# Tuning a nanobody against a Chloroflexota hydrolase

The surface this nanobody covers on L-2-amino-thiazoline-4-carboxylic acid hydrolase, from Chloroflexota, is mostly helical, with some loop residues. It mixes nonpolar side chains with histidines and other polar groups.

Target sequence: MADPTPDDVTPADTTSVPPRIEDDRRPITLLQQRGIEAEVLIPFIRRLEAEMGRERAHAVAREVIEEIARQQGRHVSEALGRTDIEGFTHVKESWGGAGGDLTIQTLRQDGEQLDFNVVGCRFAEMYRRMGAEDLGFILSCQRDFSLSEGYSTDLHLERTQTIMQGAPYCDFRYRLARQTDVSEDARAAEATEANGDTPPDGKRD

Starting nanobody (VHH, 115 residues): QLQLVESGGGLVQAGGSMRLSCAASRNFDDYVMGWHRQAPGKQRELVAKIFLGLTAYADSVKGRFTISRDNTKNTVYLQMNSLKVEDTAVYYCAAENLYYRKSYWGQGTQVTVSS

A model of the two together, with the target as the first chain:
Amino acid sequence: MADPTPDDVTPADTTSVPPRIEDDRRPITLLQQRGIEAEVLIPFIRRLEAEMGRERAHAVAREVIEEIARQQGRHVSEALGRTDIEGFTHVKESWGGAGGDLTIQTLRQDGEQLDFNVVGCRFAEMYRRMGAEDLGFILSCQRDFSLSEGYSTDLHLERTQTIMQGAPYCDFRYRLARQTDVSEDARAAEATEANGDTPPDGKRD
Amino acid sequence: QLQLVESGGGLVQAGGSMRLSCAASRNFDDYVMGWHRQAPGKQRELVAKIFLGLTAYADSVKGRFTISRDNTKNTVYLQMNSLKVEDTAVYYCAAENLYYRKSYWGQGTQVTVSS
């Protein structure tokens, strides 16, 4: 049979006109995307566990996932042009909202805090069926920390339990910590002076 | 698979109004929809964007332009009021997917503001 259709048309004289590319790929849900990824990543990581030990294999997987999620958070922030809670609330609603892949109970939302519980999670069900809840935590749940950091360096997630780990719900608690605020700058300066020590070296951020 | 078709451009006198439409081939709830423009000899610039209930505008058009959406028609609008000669440009509709790092662009529609 013939190879995949070769590109018979090379745009030799494309100027600064924006590209108009028809994309015939079918849209997929985030759950479907994670399932496709898992079918490859789970056996790959299990093989790495056998080759280098579980702890090292999982550390590598975590580092890869964290960087991917951070870059995705940065992309989302740039696409929206926002770094605030209101923008992030809309992002979180896109994770599985209309399809029921996540069941979310919002507890609090304002300009500084976003608190909600996930009480139903089809991602956890999927990884459980695949016998890989431990990898599901790395490949899915741990993205959340780096995603928020990529969206805004001042947006911090606290989450102490997940359905993936066997808890009855995931306890998402977001705080938008740093504002351009004289009182926050004064507090930081006072903490440094009260300590009396040289600030820790190795600050490279 | 997401196709965007702009309409509504043309000639308008300064101080006048015009509405651009961007018809999408399917639902765009997962996309940041936007209008960009490129004047002769200038770089393309963002004019306005909308994601669900969030909107943003370039400083040069705040208070004069309004972006809106009609989900029943899969259409995004740009209402342009108090038009100025410097608003003359080709206006492009764009969509940016949040999940797949994919952007889609329309062909553009010319807006010409005469003094």

All structures and binding effects here are computed, and however plausible, none has been measured. Numbering runs sequentially along each chain and follows no antibody scheme. Each variant makes one replacement in the parent sequence, the best design up to that point.

## Serine in place of Gly53

With serine in place of Gly53, the binder's predicted hold on the target is tighter. The glycine, in CDR2, only grazes target His90, whereas serine forms a hydrogen bond to it and the binder shifts position. The added bond is a likely source of the gain, since a histidine ring can both donate and accept hydrogen bonds. Ser53 is carried forward.

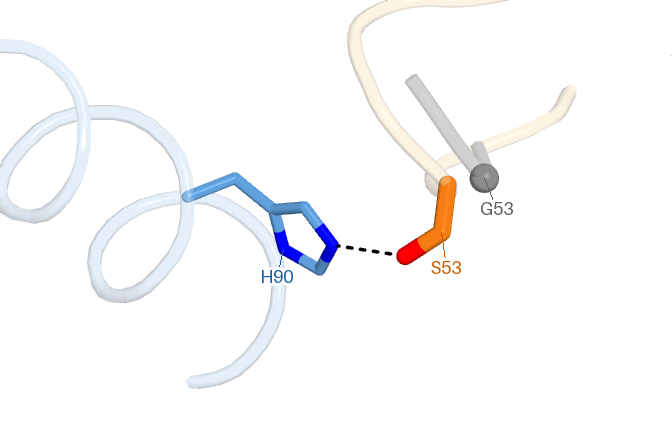
Serine (orange) in place of Gly53 (gray), with target His90 in blue. Dashes in these pictures mark polar contacts in a single prediction; the description keeps to bonds found in a majority of the models.

## Valine in place of Phe51

The variant with valine in place of Phe51 is predicted to bind far less avidly than the parent sequence. This CDR2 phenylalanine rests against target Leu80 and His90; with valine, the binder cannot be placed reliably. The short, branched side chain probably cannot span the space that the ring fills. Phe51 stays.

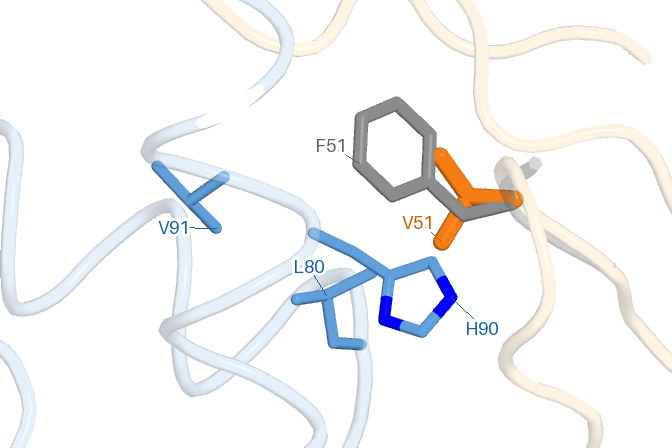
Valine in place of Phe51, laid onto the parent's pose, with target Leu80, His90 and Val91.

## Glutamate in place of Asp30

Relative to the parent sequence, glutamate in place of Asp30 is expected to improve binding. Neither residue at this CDR1 position makes lasting contact with the target. Elsewhere, binder Glu96 gains contact with target Ala79, while binder Tyr99 meets target Gln72 and binder Tyr100 hydrogen-bonds to it. Tyr99 also loses its bond to target Ser94. The benefit appears indirect, and the contacts do not reveal its cause. Glu30 is carried forward.

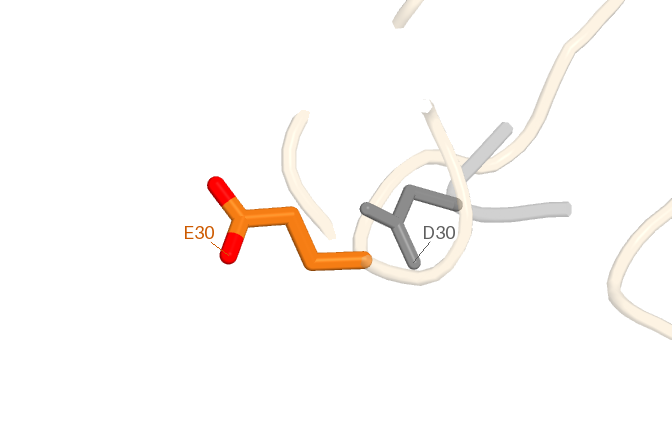
Glutamate in place of Asp30, with no target residue near enough to draw.

## Threonine in place of Val32

With threonine in place of Val32, the modelled binder falls far short of the parent sequence. The CDR1 valine sits against target Ala79, and the variant has no dependable bound arrangement. Threonine has nearly the same shape but trades a methyl for a hydroxyl, which suggests that polarity suits this spot poorly. Val32 stays.

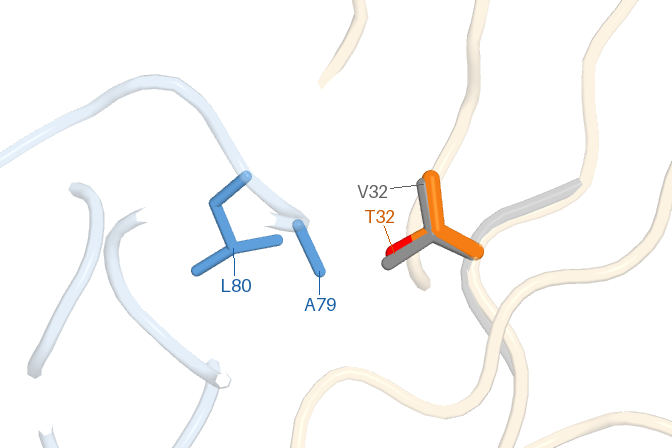
Threonine in place of Val32, laid onto the parent's pose, with target Ala79 and Leu80.

## Asparagine in place of Glu96

Asparagine in place of Glu96 leaves the predicted grip about as tight as before. The CDR3 glutamate hydrogen-bonds to target His75 and lies against both it and Ala79. The shorter, neutral asparagine keeps no consistent contact, the binder moves, and its Tyr99 leaves target Gln72. These contacts seem dispensable, or the new position compensates for them. The parent keeps Glu96.

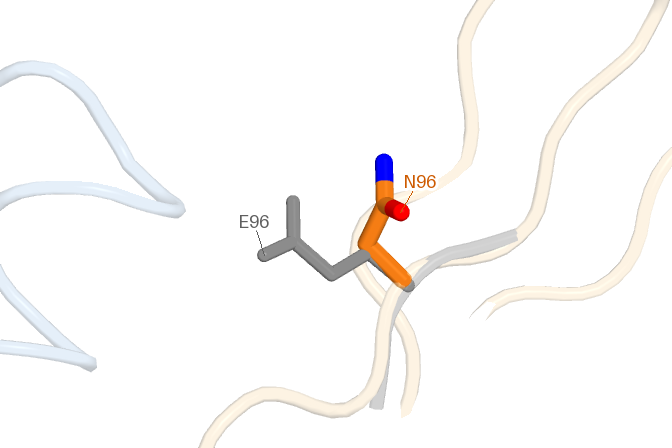
Asparagine in place of Glu96, with the parent laid onto the new pose and no target residue near enough to draw.

## Histidine in place of Tyr99

When histidine in place of Tyr99 is set against the parent sequence, the computed advantage goes heavily to the parent. The CDR3 tyrosine leans on target Gln72 and Val76, while histidine only brushes Gln72 and His75. As the binder shifts, its Leu98 gains backbone hydrogen bonds to target Gln72 and His75, and its Tyr100 loses the bond to Gln72. The smaller, more polar ring probably gives up packing that those bonds cannot repay. Tyr99 stays.

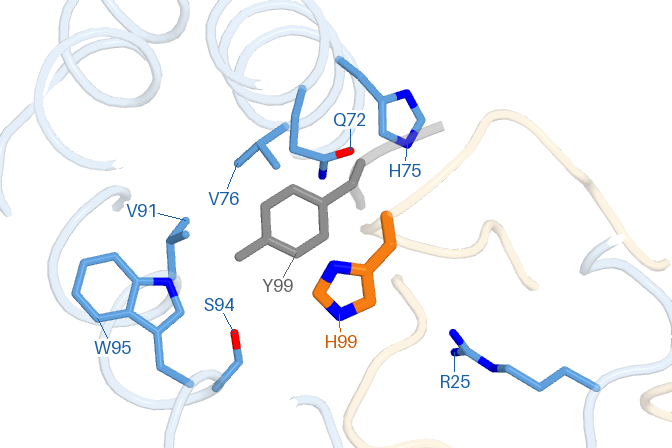
Histidine in place of Tyr99, with target residues including Gln72, His75 and Val76.

## Tryptophan in place of Tyr99

Putting tryptophan in place of Tyr99 loosens the predicted hold. Where tyrosine touches target Gln72 and Val76, tryptophan reaches Val76, Val91 and Trp95. The binder moves, with new contacts from its Leu54 to target Gly87, its Leu98 backbone to His75 and its Tyr100 to Gln33. However, its Glu96 leaves target Ala79 and its Tyr100 loses the bond to Gln72. Fitting the bulkier ring may cost more than the added contacts return. Tyr99 is retained.

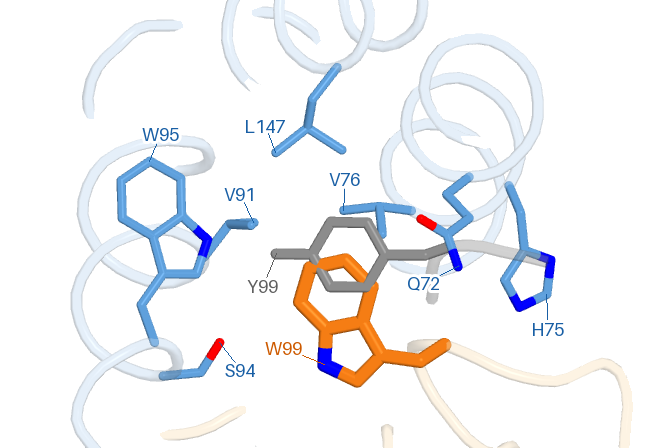
Tryptophan in place of Tyr99, with target residues including Val76, Val91 and Trp95.

## Histidine in place of Asn97

The variant with histidine in place of Asn97 is predicted to bind more avidly than the parent sequence. Both residues at this CDR3 position make a backbone hydrogen bond to target His75, so the direct contact does not explain the gain. The binder resettles, its Tyr99 regaining the bond to target Ser94 and its Tyr100 losing the bond to Gln72. Histidine may help by changing how the loop sits. His97 is carried forward.

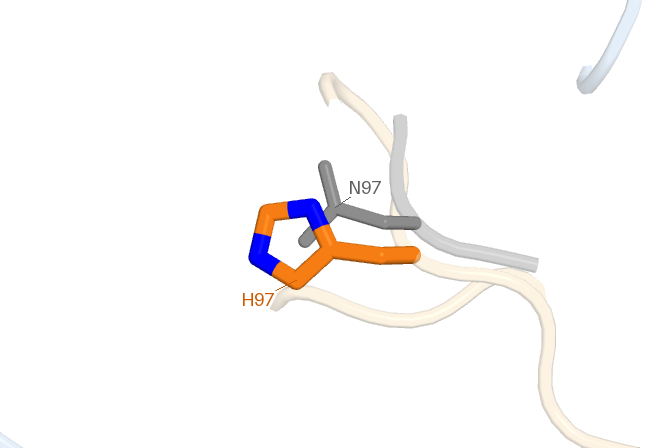
Histidine in place of Asn97, with no target residue near enough to draw.

## Glutamine in place of Leu98

Relative to the parent sequence, the variant with glutamine in place of Leu98 is expected to bind far worse. The CDR3 leucine nestles against target Val76 and Leu80; with glutamine, no convincing complex emerges. Those nonpolar side chains offer an amide no hydrogen-bond partner, so burying it there is probably costly. Leu98 stays.

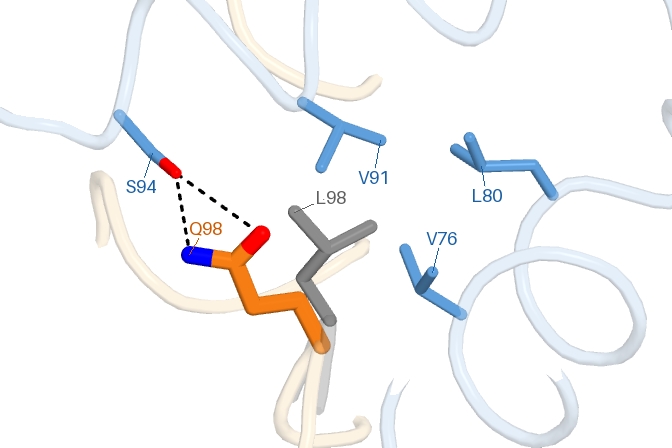
Glutamine in place of Leu98, with target Val76, Leu80, Val91 and Ser94.

## Glycine in place of Ser103

With glycine in place of Ser103, the modelled binder roughly matches the parent sequence. Neither residue at this CDR3 position engages the target steadily, so removing the side chain presumably takes little from the interface. The parent keeps Ser103.

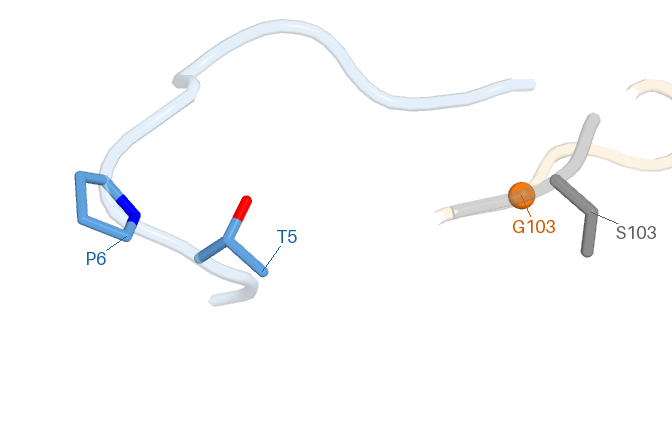
Glycine in place of Ser103, with target Thr5 and Pro6.

## Leucine in place of Phe51

Leucine in place of Phe51 makes the predicted grip far looser than before. Phenylalanine contacts target Leu80 and His90, but the leucine variant finds no well-defined position. Since valine also fares badly, nonpolar character alone seems insufficient, and the size or flat face of the ring probably matters. Phe51 is retained.

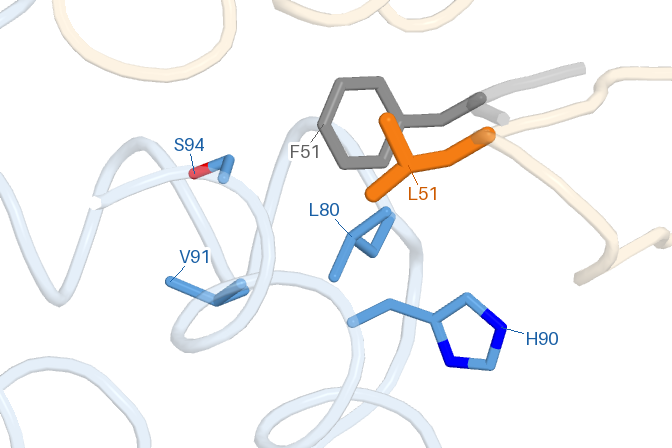
Leucine in place of Phe51, with target Leu80, His90, Val91 and Ser94.

## Valine in place of Ala56

Valine in place of Ala56 against the parent sequence is about a tie in computed binding. The CDR2 alanine has no lasting target contact. Valine reaches target Arg82, but binder Lys49 loses its hydrogen bond to the backbone of target Leu80. Gain and loss may cancel, and Ala56 stays.

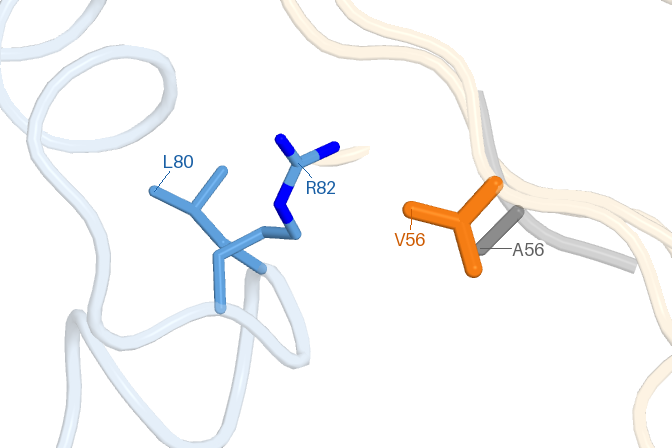
Valine in place of Ala56, with target Leu80 and Arg82.

## Aspartate in place of Ser53

With aspartate in place of Ser53, the predicted hold is neither clearly tighter nor looser. Both residues hydrogen-bond to target His90, which suggests that the bond is what counts and a negative charge adds little. The parent keeps Ser53.

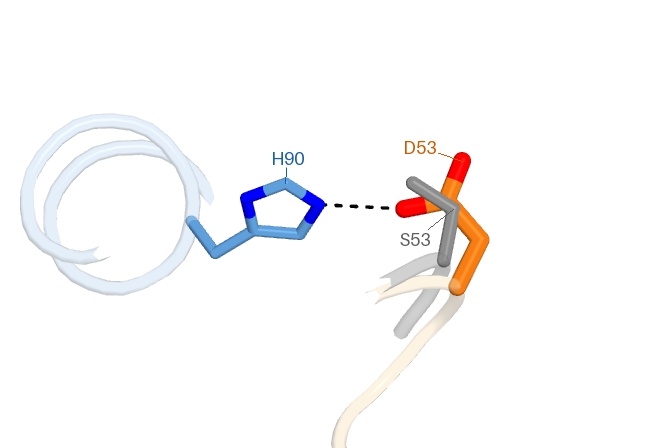
Aspartate in place of Ser53, with target His90.

## Serine in place of Leu52

The variant with serine in place of Leu52 is predicted to bind less avidly than the parent sequence. The CDR2 leucine lies against target His90, and serine hydrogen-bonds to it instead. Meanwhile the binder loses bonds from its Ser53 to His90, its Lys49 to the target's Leu80 backbone and its Tyr100 to target Gln33. The new bond seems a poor exchange for these and for leucine's packing. Leu52 stays.

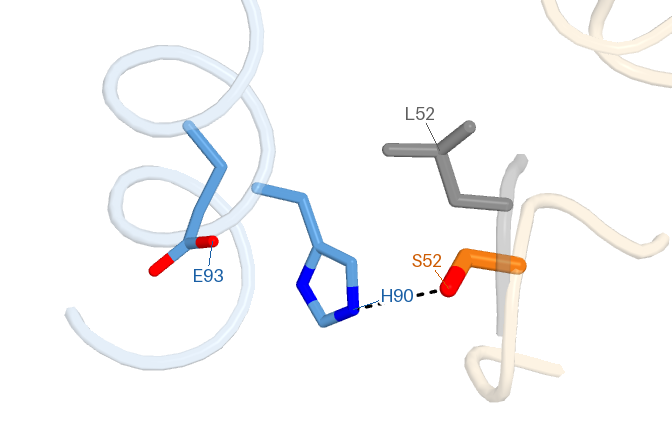
Serine in place of Leu52, with target His90 and Glu93.

## Methionine in place of Leu98

Relative to the parent sequence, methionine in place of Leu98 is expected to weaken binding greatly. Both side chains touch target Val76 and Leu80, although the binder shifts, so the contacts alone do not explain the loss. Methionine, like glutamine, is longer and more flexible than leucine, whose compact, branched shape may fit better. Leu98 is retained.

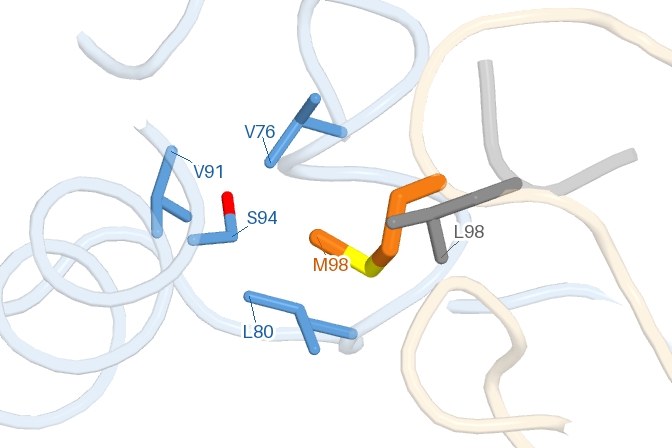
Methionine in place of Leu98, with target Val76, Leu80, Val91 and Ser94.

## Phenylalanine in place of Tyr99

With phenylalanine in place of Tyr99, the modelled binder greatly underperforms the parent sequence. In this parent, tyrosine rests on target Val76 and Val91 and hydrogen-bonds to Ser94 and Trp95. Phenylalanine touches the valines and Ser94 and gains a backbone bond to target Gln72, but lacks tyrosine's hydrogen bonds. The binder moves, its Lys49 trading the backbone of target Leu80 for that of Glu78, and its Ser53 losing the bond to target His90. The hydroxyl probably helps seat the ring. Tyr99 stays.

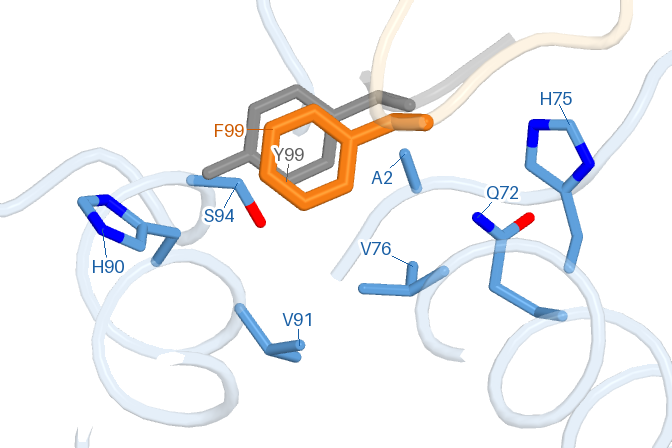
Phenylalanine in place of Tyr99, with the parent laid onto the new pose and target residues including Gln72, Val76, Val91 and Ser94.

## Glu30, Ser53 and His97 together

The best design has glutamate in place of Asp30, serine in place of Gly53 and histidine in place of Asn97. It is predicted to bind far better than the starting nanobody, with moderate confidence in the modelled interface.

Final sequence: QLQLVESGGGLVQAGGSMRLSCAASRNFDEYVMGWHRQAPGKQRELVAKIFLSLTAYADSVKGRFTISRDNTKNTVYLQMNSLKVEDTAVYYCAAEHLYYRKSYWGQGTQVTVSS

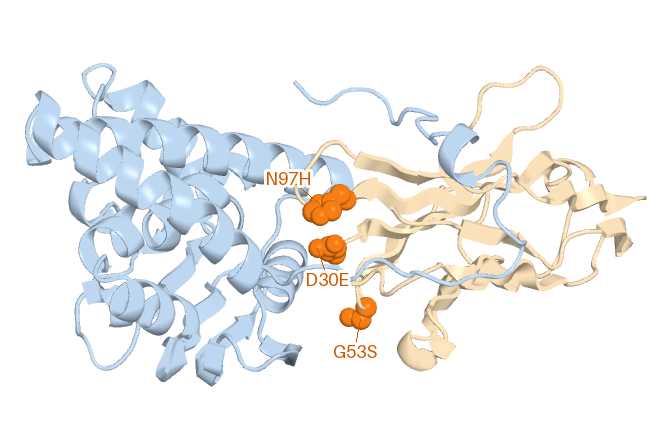
The whole final complex, with the target pale blue, the binder pale orange and the binder's Glu30, Ser53 and His97 side chains as orange spheres.

## What this target wants from a binder

The predictions favor closely fitted nonpolar side chains over target Val76, Ala79, Leu80 and Val91. The binder supplies a small nonpolar Val32, an aromatic Phe51 and a branched Leu98, along with Tyr99, which both packs and hydrogen-bonds toward target Ser94 and Trp95. At target His90, they favor leucine packing from binder position 52 beside a hydrogen-bonding serine or aspartate at 53. Binder Glu30 and His97 are also favored, apparently for indirect reasons, while the replacements tried at 56, 96 and 103 make little difference.

The predictions argue against polar side chains at binder positions 32, 52 and 98, against removing the ring at 51, and against exchanging the tyrosine at 99 for another ring. Even conservative replacements at 32, 51, 98 and 99 carry large computed penalties, so exact shape and polarity appear to matter more there than adding contacts.